# Interface changes in a nanobody against an importin N-terminal domain-containing protein

Target, an importin N-terminal domain-containing protein from Pezizomycotina: MAANDIEITSINEVEQLVKRLYLPGTPWEIAGIQETLQRLQRSPDGWQLADTLLSRDDDKVRFFGALTFTVKLNSDW

Starting nanobody (VHH): DVQLQASGGGSVQAGGSLRLSCVASQNISRLFSLGWYRQVPGSQRERVALILLGRIEYAGSVEGRFTISRDNAKNSIYLQMNNLKPEDSAVYYCRAAHDDDYWGQGTQVTVSS

Co-folded model of the target and the binder:
């Protein structure tokens, strides 16, 4: 529930949500985080998000950056 | 680190307009989010307007009256405030965020009835 209502306004907050996906949580919590992150991926500047995440020092965050490129390729092509 | 300088505040009568400006010390085109917040003494800062990855969002209380915009060539963010109400009186802060939050020093807006 709280993750569905979180306003994400910084890269560090995005990283925290990505890392949260790898921790135990209720189905609602996980779905809310995924929905929030997907909304960011679909944003007009989602390519910038992907590029930024690929440069971060965390493997999970970089992987999410790579996934974001895939999302944008499928949606924008 | 991004340094932000806010300006354009002042006193106006209800129904009036003001344009706030915020100049950044570096290129804003690749920043994750840009926004304007306001604070009345004794309350938390509240979001007024936000540009997030190319999406623009407004607080319900200002939608239709305020317009956020940016000029990447001037490294500037603007808030056009029309049809101002006494309830809009506050210190207005511009914000830029990427890794961390960067805040302007604030500019006072006072709307008298």
């Amino acid at each position: 529930m709280a993750a569905n209502d979180i306003e994400i306004t910084s890269i560090n907050e995005v990283e925290q949500l990505v890392k949260r996906l790898y921790l135990p949580g209720t189905p609602w919590e996980i779905a809310g985080i995924q929905e929030t992150l997907q909304r960011l991926q679909r944003s007009p500047d989602g390519w910038q998000l992907a590029d930024t995440l690929l440069s971060r020092d965390d493997d999970k965050v970089r992987f999410f950056g790579a996934l974001t490129f895939t999302v944008k390729l499928n949606s924008d092509w | 680190d991004v340094q932000l300088q806010a300006s354009g505040g002042g006193s106006v009568q209800a129904g009036g307009s003001l344009r706030l400006s915020c100049v950044a010390s570096q290129n804003i085109s690749r920043l994750f989010s840009l926004g304007w917040y306001r604070q009345v003494p004794g309350s938390q800062r509240e979001r007024v307007a936000l540009i997030l990855l190319g999406r623009i969002e407004y607080a319900g209380s200002v939608e239709g009256r305020f317009t956020i915009s940016r000029d990447n060539a001037k490294n500037s963010i603007y808030l056009q405030m029309n049809n101002l109400k006494p309830e809009d009186s506050a210190v207005y802060y511009c914000r830029a965020a990427h890794d961390d939050d960067y805040w302007g020093q604030g500019t006072q807006v006072t709307v008298s009835s």

The site on the target comprises an N-terminal stretch running into a helix at Ile11 and Asn12, a second helix bearing Arg39 and Leu40, the Ser43–Asp45 loop, and a helical face from Gln48 to Arg56. The binder meets it with all three complementarity-determining regions (CDRs) and its framework residue Arg47. Numbering is sequential along each chain and follows no antibody scheme.

All structures and binding outcomes are computational estimates, and none has been measured. Each variant is made from and compared with the template, the best design up to that point. Changes always refer to the binder.

## 1. F32T and D99S

In CDR1, Phe32 lies against target residues Ile8 to Ile11 and Val14. In CDR3, Asp99 has a backbone hydrogen bond to target Asn12 and a salt bridge to target Arg56. On this prediction, the pair would make binding much weaker. No reliable pose emerges. Losing either the hydrophobic ring or the charge could be responsible.

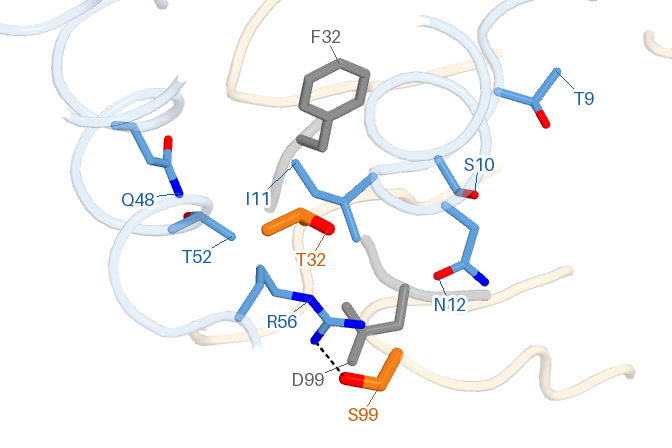
F32T and D99S near target Ile11, Asn12 and Arg56, with old side chains gray, new ones orange and target residues blue. In every panel, a dashed line is a polar contact in that particular model; only those that persist from model to model count as bonds in the text.

## 2. L31M

Leu31 in CDR1 has no persistent contact with the target. L31M is expected to leave the strength of the complex about unchanged, and the template is kept. Methionine only grazes target Gln48, which suggests that this side chain contributes little.

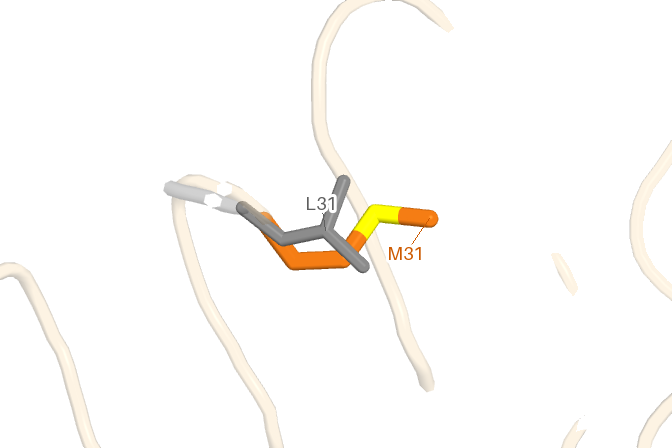
L31M, with no target residue near enough to be drawn.

## 3. F32V and L50S

Binder Phe32 covers target Ile8 to Ile11 and Val14, while Leu50 in CDR2 rests on target Thr9. With both changes, predicted affinity decreases. The binder cannot be placed with confidence. Both replacements remove nonpolar surface facing the same target stretch, a plausible cause.

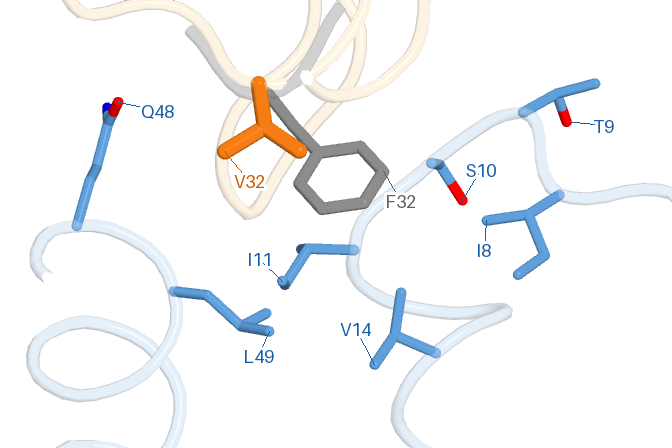
F32V beside target Ile8 to Ile11 and Val14.

## 4. R55K and D100S

Arg55 in CDR2 lies against the like-charged target Arg39, and Asp100 in CDR3 has no stable target contact. Modelled engagement of the target wanes in this variant, and its pose is uncertain. Lysine preserves the positive charge, so any repulsion probably remains, but the loss cannot be assigned to either change.

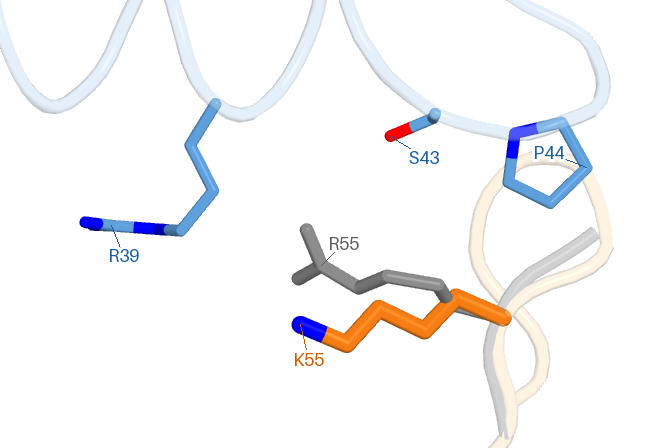
R55K laid onto the template's pose, with target Arg39, Ser43 and Pro44.

## 5. S33Y and L53Y

Ser33 in CDR1 hydrogen-bonds to the backbone of target Thr9. Leu53 in CDR2 nestles among target Leu40, Ser43, Asp45 and Leu49, pairing backbones with Asp45. The variant is predicted to bind far less strongly than the template. No dependable pose results, perhaps because one or both sites lack room for an aromatic ring.

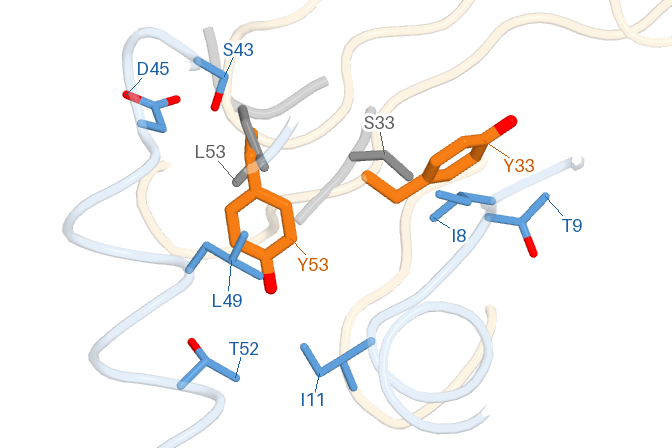
S33Y and L53Y with target Thr9, Ile11, Asp45 and Leu49.

## 6. L31M and R55L

Binder Leu31 has no lasting target contact, and binder Arg55 presses against target Arg39. With these changes, the template is predicted to be outperformed by a wide margin, and the variant replaces it.

Leu55 lies against target Arg39, Ser43 and Pro44, while Met31 makes no steady contact. Binder Glu57 gains a salt bridge to target Arg39, and binder Leu53 a backbone hydrogen bond to target Ser43. Since L31M alone is neutral, R55L probably drives the gain by replacing charge repulsion with nonpolar packing.

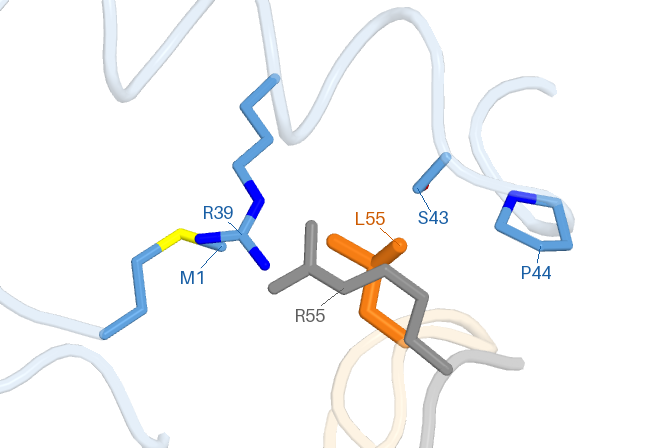
R55L with target Met1, Arg39, Ser43 and Pro44.

## 7. L50F

Binder Leu50 now only brushes target Ile8. On this prediction, L50F would make binding little different, so it is not adopted. The ring settles on target Thr9, but the bridge from binder Glu57 to target Arg39 disappears, as does the contact of binder Asp99 with target Ile11. Gains and losses may cancel.

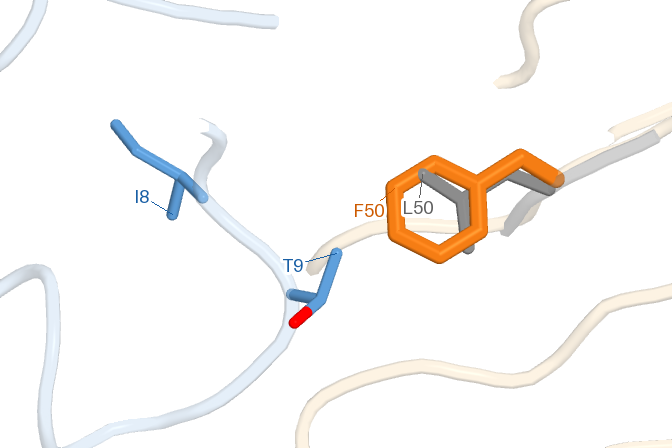
L50F beside target Ile8 and Thr9.

## 8. E57D

Glu57 in CDR2 lies against target Met1, hydrogen-bonds to its backbone and pairs with target Arg39. E57D is expected to weaken the complex. Aspartate retains only a marginal contact with Met1. It has the same charge but one methylene fewer, so reach appears to matter here.

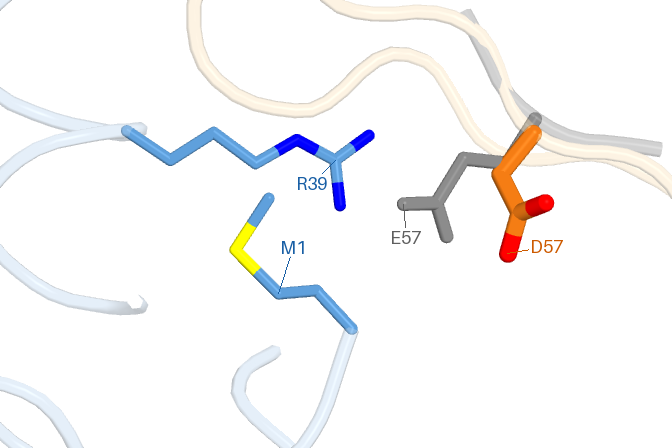
E57D with target Met1 and Arg39.

## 9. F32T and L53H

Binder Phe32 covers the patch around target Ile11. Binder Leu53 contacts target Leu40, Asp45 and Leu49, with backbone bonds to the Ser43–Asp45 loop. With both replaced, predicted affinity falls sharply, and no convincing pose is found. Placing more polar groups against these hydrophobic patches is a likely cause, though neither change is isolated.

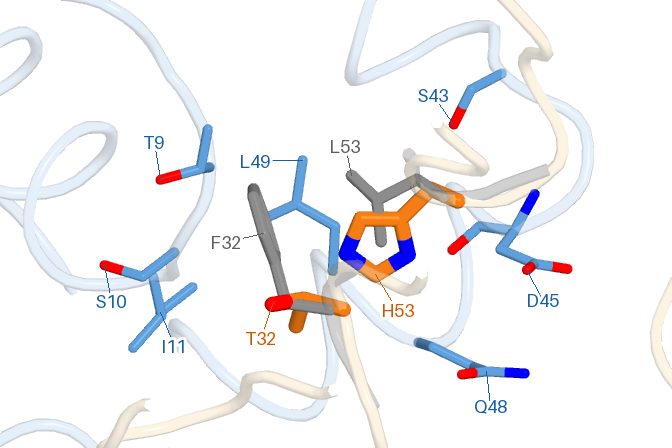
F32T and L53H laid onto the template's pose, with target Ile11, Ser43, Asp45 and Leu49.

## 10. S29T and F32I

Ser29 in CDR1 skims target Gln48, and binder Phe32 spans target Ile8 to Ile11 and Val14. Modelled engagement of the target intensifies, and this variant becomes the template.

Thr29 forms a backbone hydrogen bond to target Gln48, Ile32 confines its packing to target Ser10 and Ile11, and binder Arg95 gains a bond to the backbone of target Thr9. A smaller but still hydrophobic residue may let its neighbors settle better, although either change could supply the benefit.

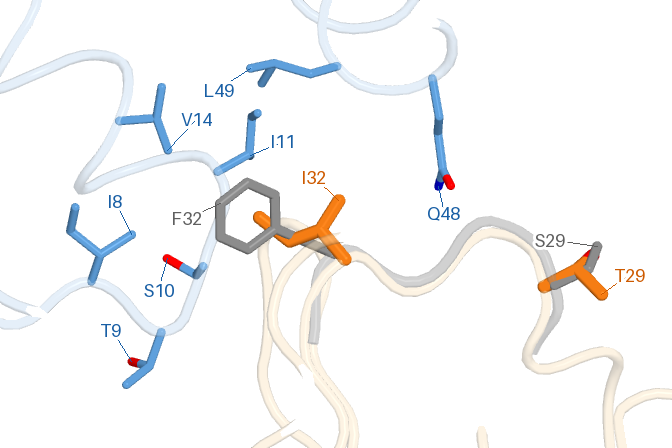
S29T and F32I with target Ser10, Ile11, Val14 and Gln48.

## 11. I32F and I56P

Binder Ile32 rests on target Ser10 and Ile11, while Ile56 in CDR2 has no consistent target contact. The variant is computed to bind less strongly than the template. Phenylalanine regains its broad footprint, but binder Thr29 and Ser33 lose their hydrogen bonds to target Gln48 and Thr9, respectively. The ring may displace CDR1, or proline, which gains no contact, may strain CDR2.

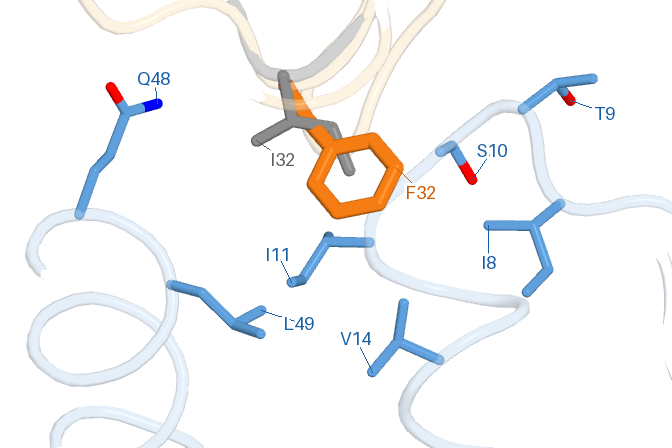
I32F against target Ile8 to Ile11 and Val14.

## 12. L53V and A97G

Binder Leu53 sits against target Leu40, Asp45 and Leu49, and Ala97 in CDR3 lightly touches target Thr9 and Ser10. With these changes, the template is predicted to remain the better binder. Valine keeps leucine's partners and glycine grazes target Thr9, so the local contacts explain little. Binder Thr29 and Arg30 do lose their backbone bonds to target Gln48, hinting at an indirect effect.

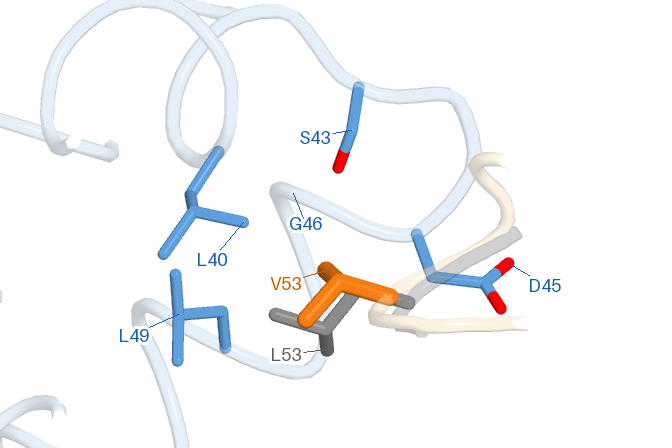
L53V among target Leu40, Ser43, Asp45 and Leu49.

## 13. T29S and L55R

Binder Thr29 bonds through its backbone to target Gln48, and binder Leu55 covers target Ser43 and Pro44. On this prediction, restoring both starting residues would make binding much weaker. The pose shifts, Ser29 scarcely reaches target Gln48, and Arg55 again meets target Arg39. Binder Leu52 also loses target Met1 and Ile8. Renewed repulsion is the likeliest cause, consistent with variant 6.

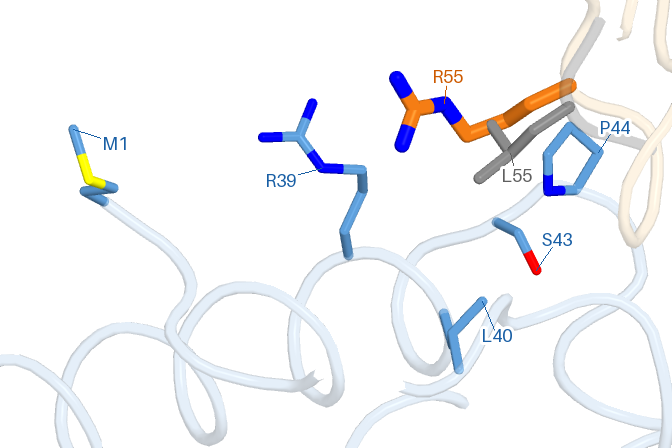
L55R with target Arg39, Ser43 and Pro44.

## 14. L55E

Binder Leu55 rests on target Ser43 and Pro44, near target Arg39. L55E is expected to weaken the complex. Glutamate merely brushes Pro44 and forms no salt bridge with Arg39, while binder Leu53 loses its bond to target Ser43. Nonpolar packing seems to suit this position better than a complementary charge.

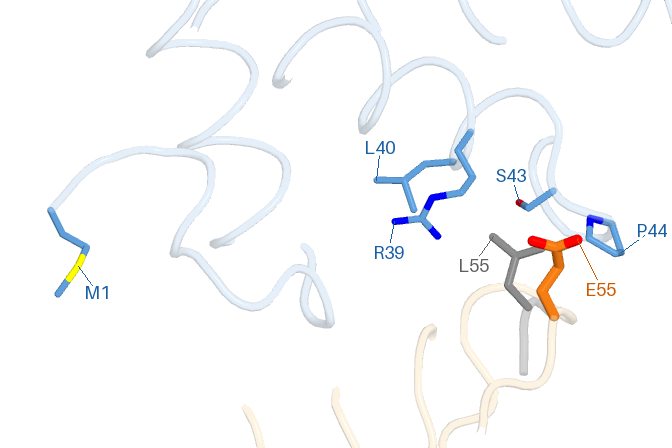
L55E with target Arg39, Ser43 and Pro44.

## 15. R95L

Arg95 in CDR3 hydrogen-bonds to target Thr9, including its backbone. With R95L, predicted affinity increases, and the variant becomes the template.

Leucine hardly touches Thr9, and binder Thr29 loses its bond to target Gln48. However, binder Arg47 gains a bond to the backbone of target Ile8, and binder Arg30 gains packing against target Gln48 and a salt bridge to target Asp51. Removing the long, charged side chain may allow better seating, or avoid the cost of stripping water from it.

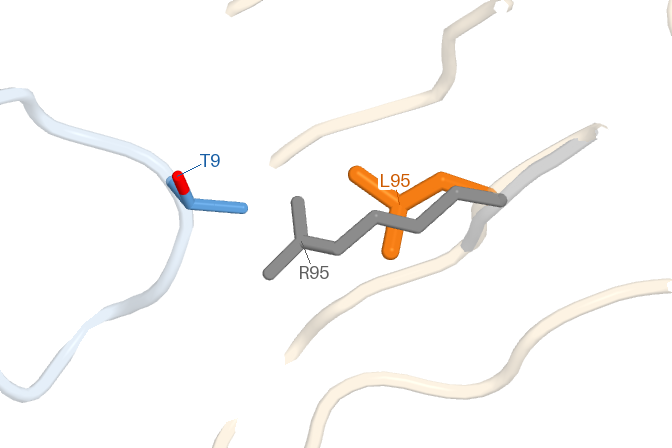
R95L beside target Thr9.

## 16. L53P

Binder Leu53 combines packing against target Leu40 and Leu49 with backbone bonds to target Ser43 and Asp45. Modelled engagement wanes steeply with L53P, leaving no trustworthy pose. Proline lacks an amide hydrogen and restricts the backbone, so it probably disrupts the pairing as well as the packing.

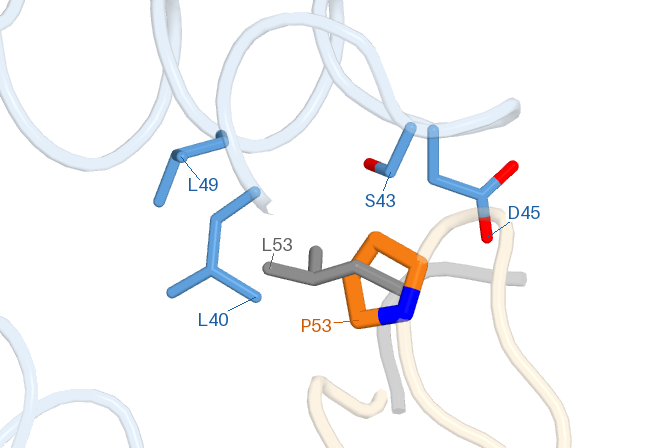
L53P laid onto the template's pose, with target Leu40, Ser43, Asp45 and Leu49.

## 17. R30K and D99A

Binder Arg30 lies along target Gln48 and forms a salt bridge with target Asp51, while binder Asp99 bonds to target Asn12 and pairs with target Arg56. The variant is predicted to bind far less strongly than the template. The backbone bonds to Gln48 and Asn12 survive, but both salt bridges vanish, even though lysine is positive. At least one bridge is probably important.

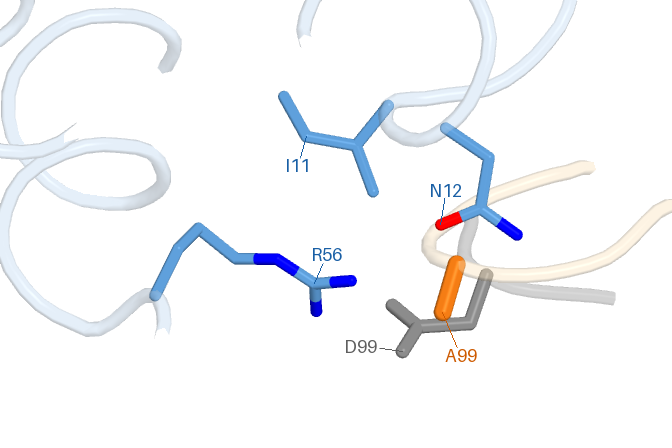
D99A with target Ile11, Asn12 and Arg56.

## 18. T29V and E57Q

Binder Thr29 now only grazes target Gln48, and binder Glu57 holds target Met1 by packing and a hydrogen bond. With these changes, the template is expected to stay the better binder. Valine keeps the glancing contact, but glutamine lets go of Met1, as does binder Leu52. A carboxylate may be preferred near the target's amino terminus, although T29V could contribute.

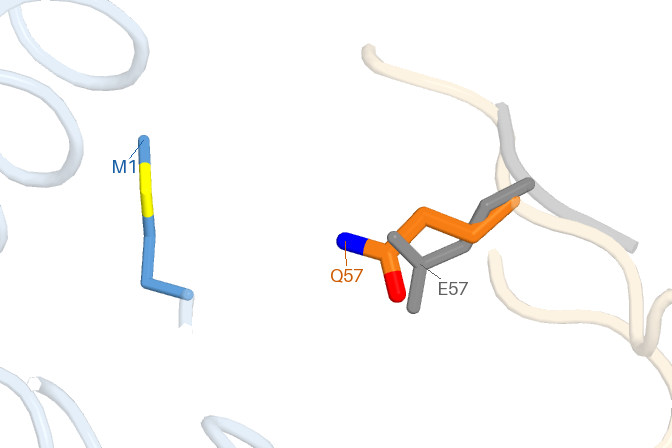
E57Q beside target Met1.

## 19. L55E

In the template that now carries Leu95, binder Leu55 still lies on target Ser43 and Pro44. On this prediction, L55E would again make binding weaker. Glutamate only skims both residues, and binder Arg47 loses its bonds to target Ile8 and Thr9. Agreement with variant 14 supports a preference for a nonpolar side chain here.

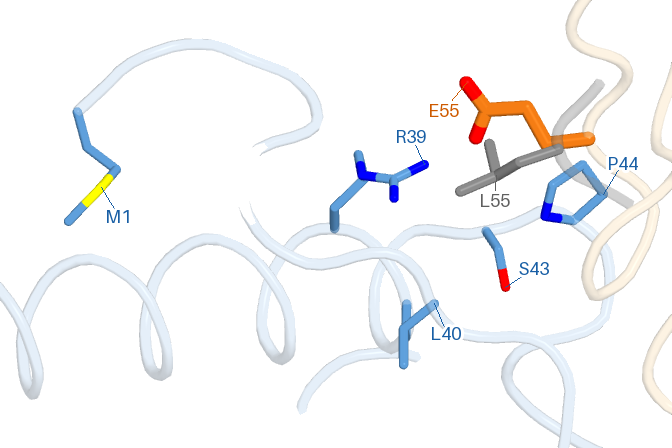
L55E near target Met1, Arg39, Ser43 and Pro44.

## Final design and target preferences

The best design overall is variant 15, which carries S29T, L31M, F32I, R55L and R95L. It is predicted to bind far better than the starting nanobody, and its interface is modelled with confidence.

Final sequence: DVQLQASGGGSVQAGGSLRLSCVASQNITRMISLGWYRQVPGSQRERVALILLGLIEYAGSVEGRFTISRDNAKNSIYLQMNNLKPEDSAVYYCLAAHDDDYWGQGTQVTVSS

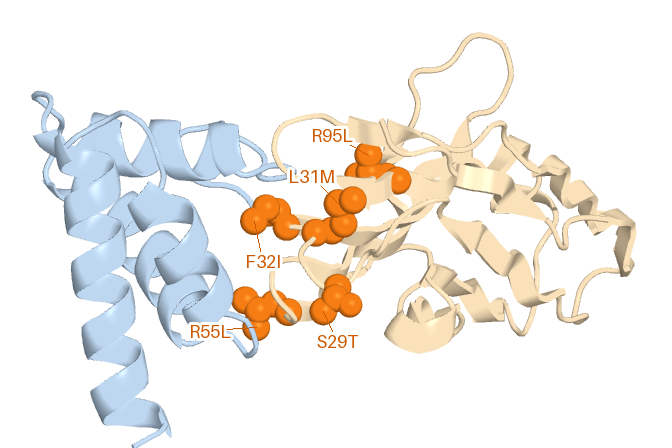
The final complex, with the target pale blue, the binder pale orange and side chains that differ from the start as orange spheres.

The predictions favor a hydrophobic CDR2, with Leu52 against target Met1, Ile8 and Leu40, Leu53 against target Leu40 and Leu49, and Leu55 over target Ser43 and Pro44. The binder backbone at 53 and 54 bonds to target Asp45. Along the target's N-terminal stretch, the favored binder offers isoleucine at 32, a small hydrogen-bonding serine at 33, Arg47 for target Glu7, and the His98 backbone for target Ile11. Leucine is preferred to arginine at 95. Charged side chains appear useful where they reach a partner: Arg30 to target Asp51, Asp99 to target Arg56, and Glu57 to the backbone of target Met1.

The predictions disfavor a charge of either sign at binder position 55, proline at 53 and a shorter acid at 57. On the less certain evidence of paired changes, they also disfavor threonine or valine at 32, aromatic or smaller residues at 53, glutamine at 57, and giving up the salt bridges at 30 and 99.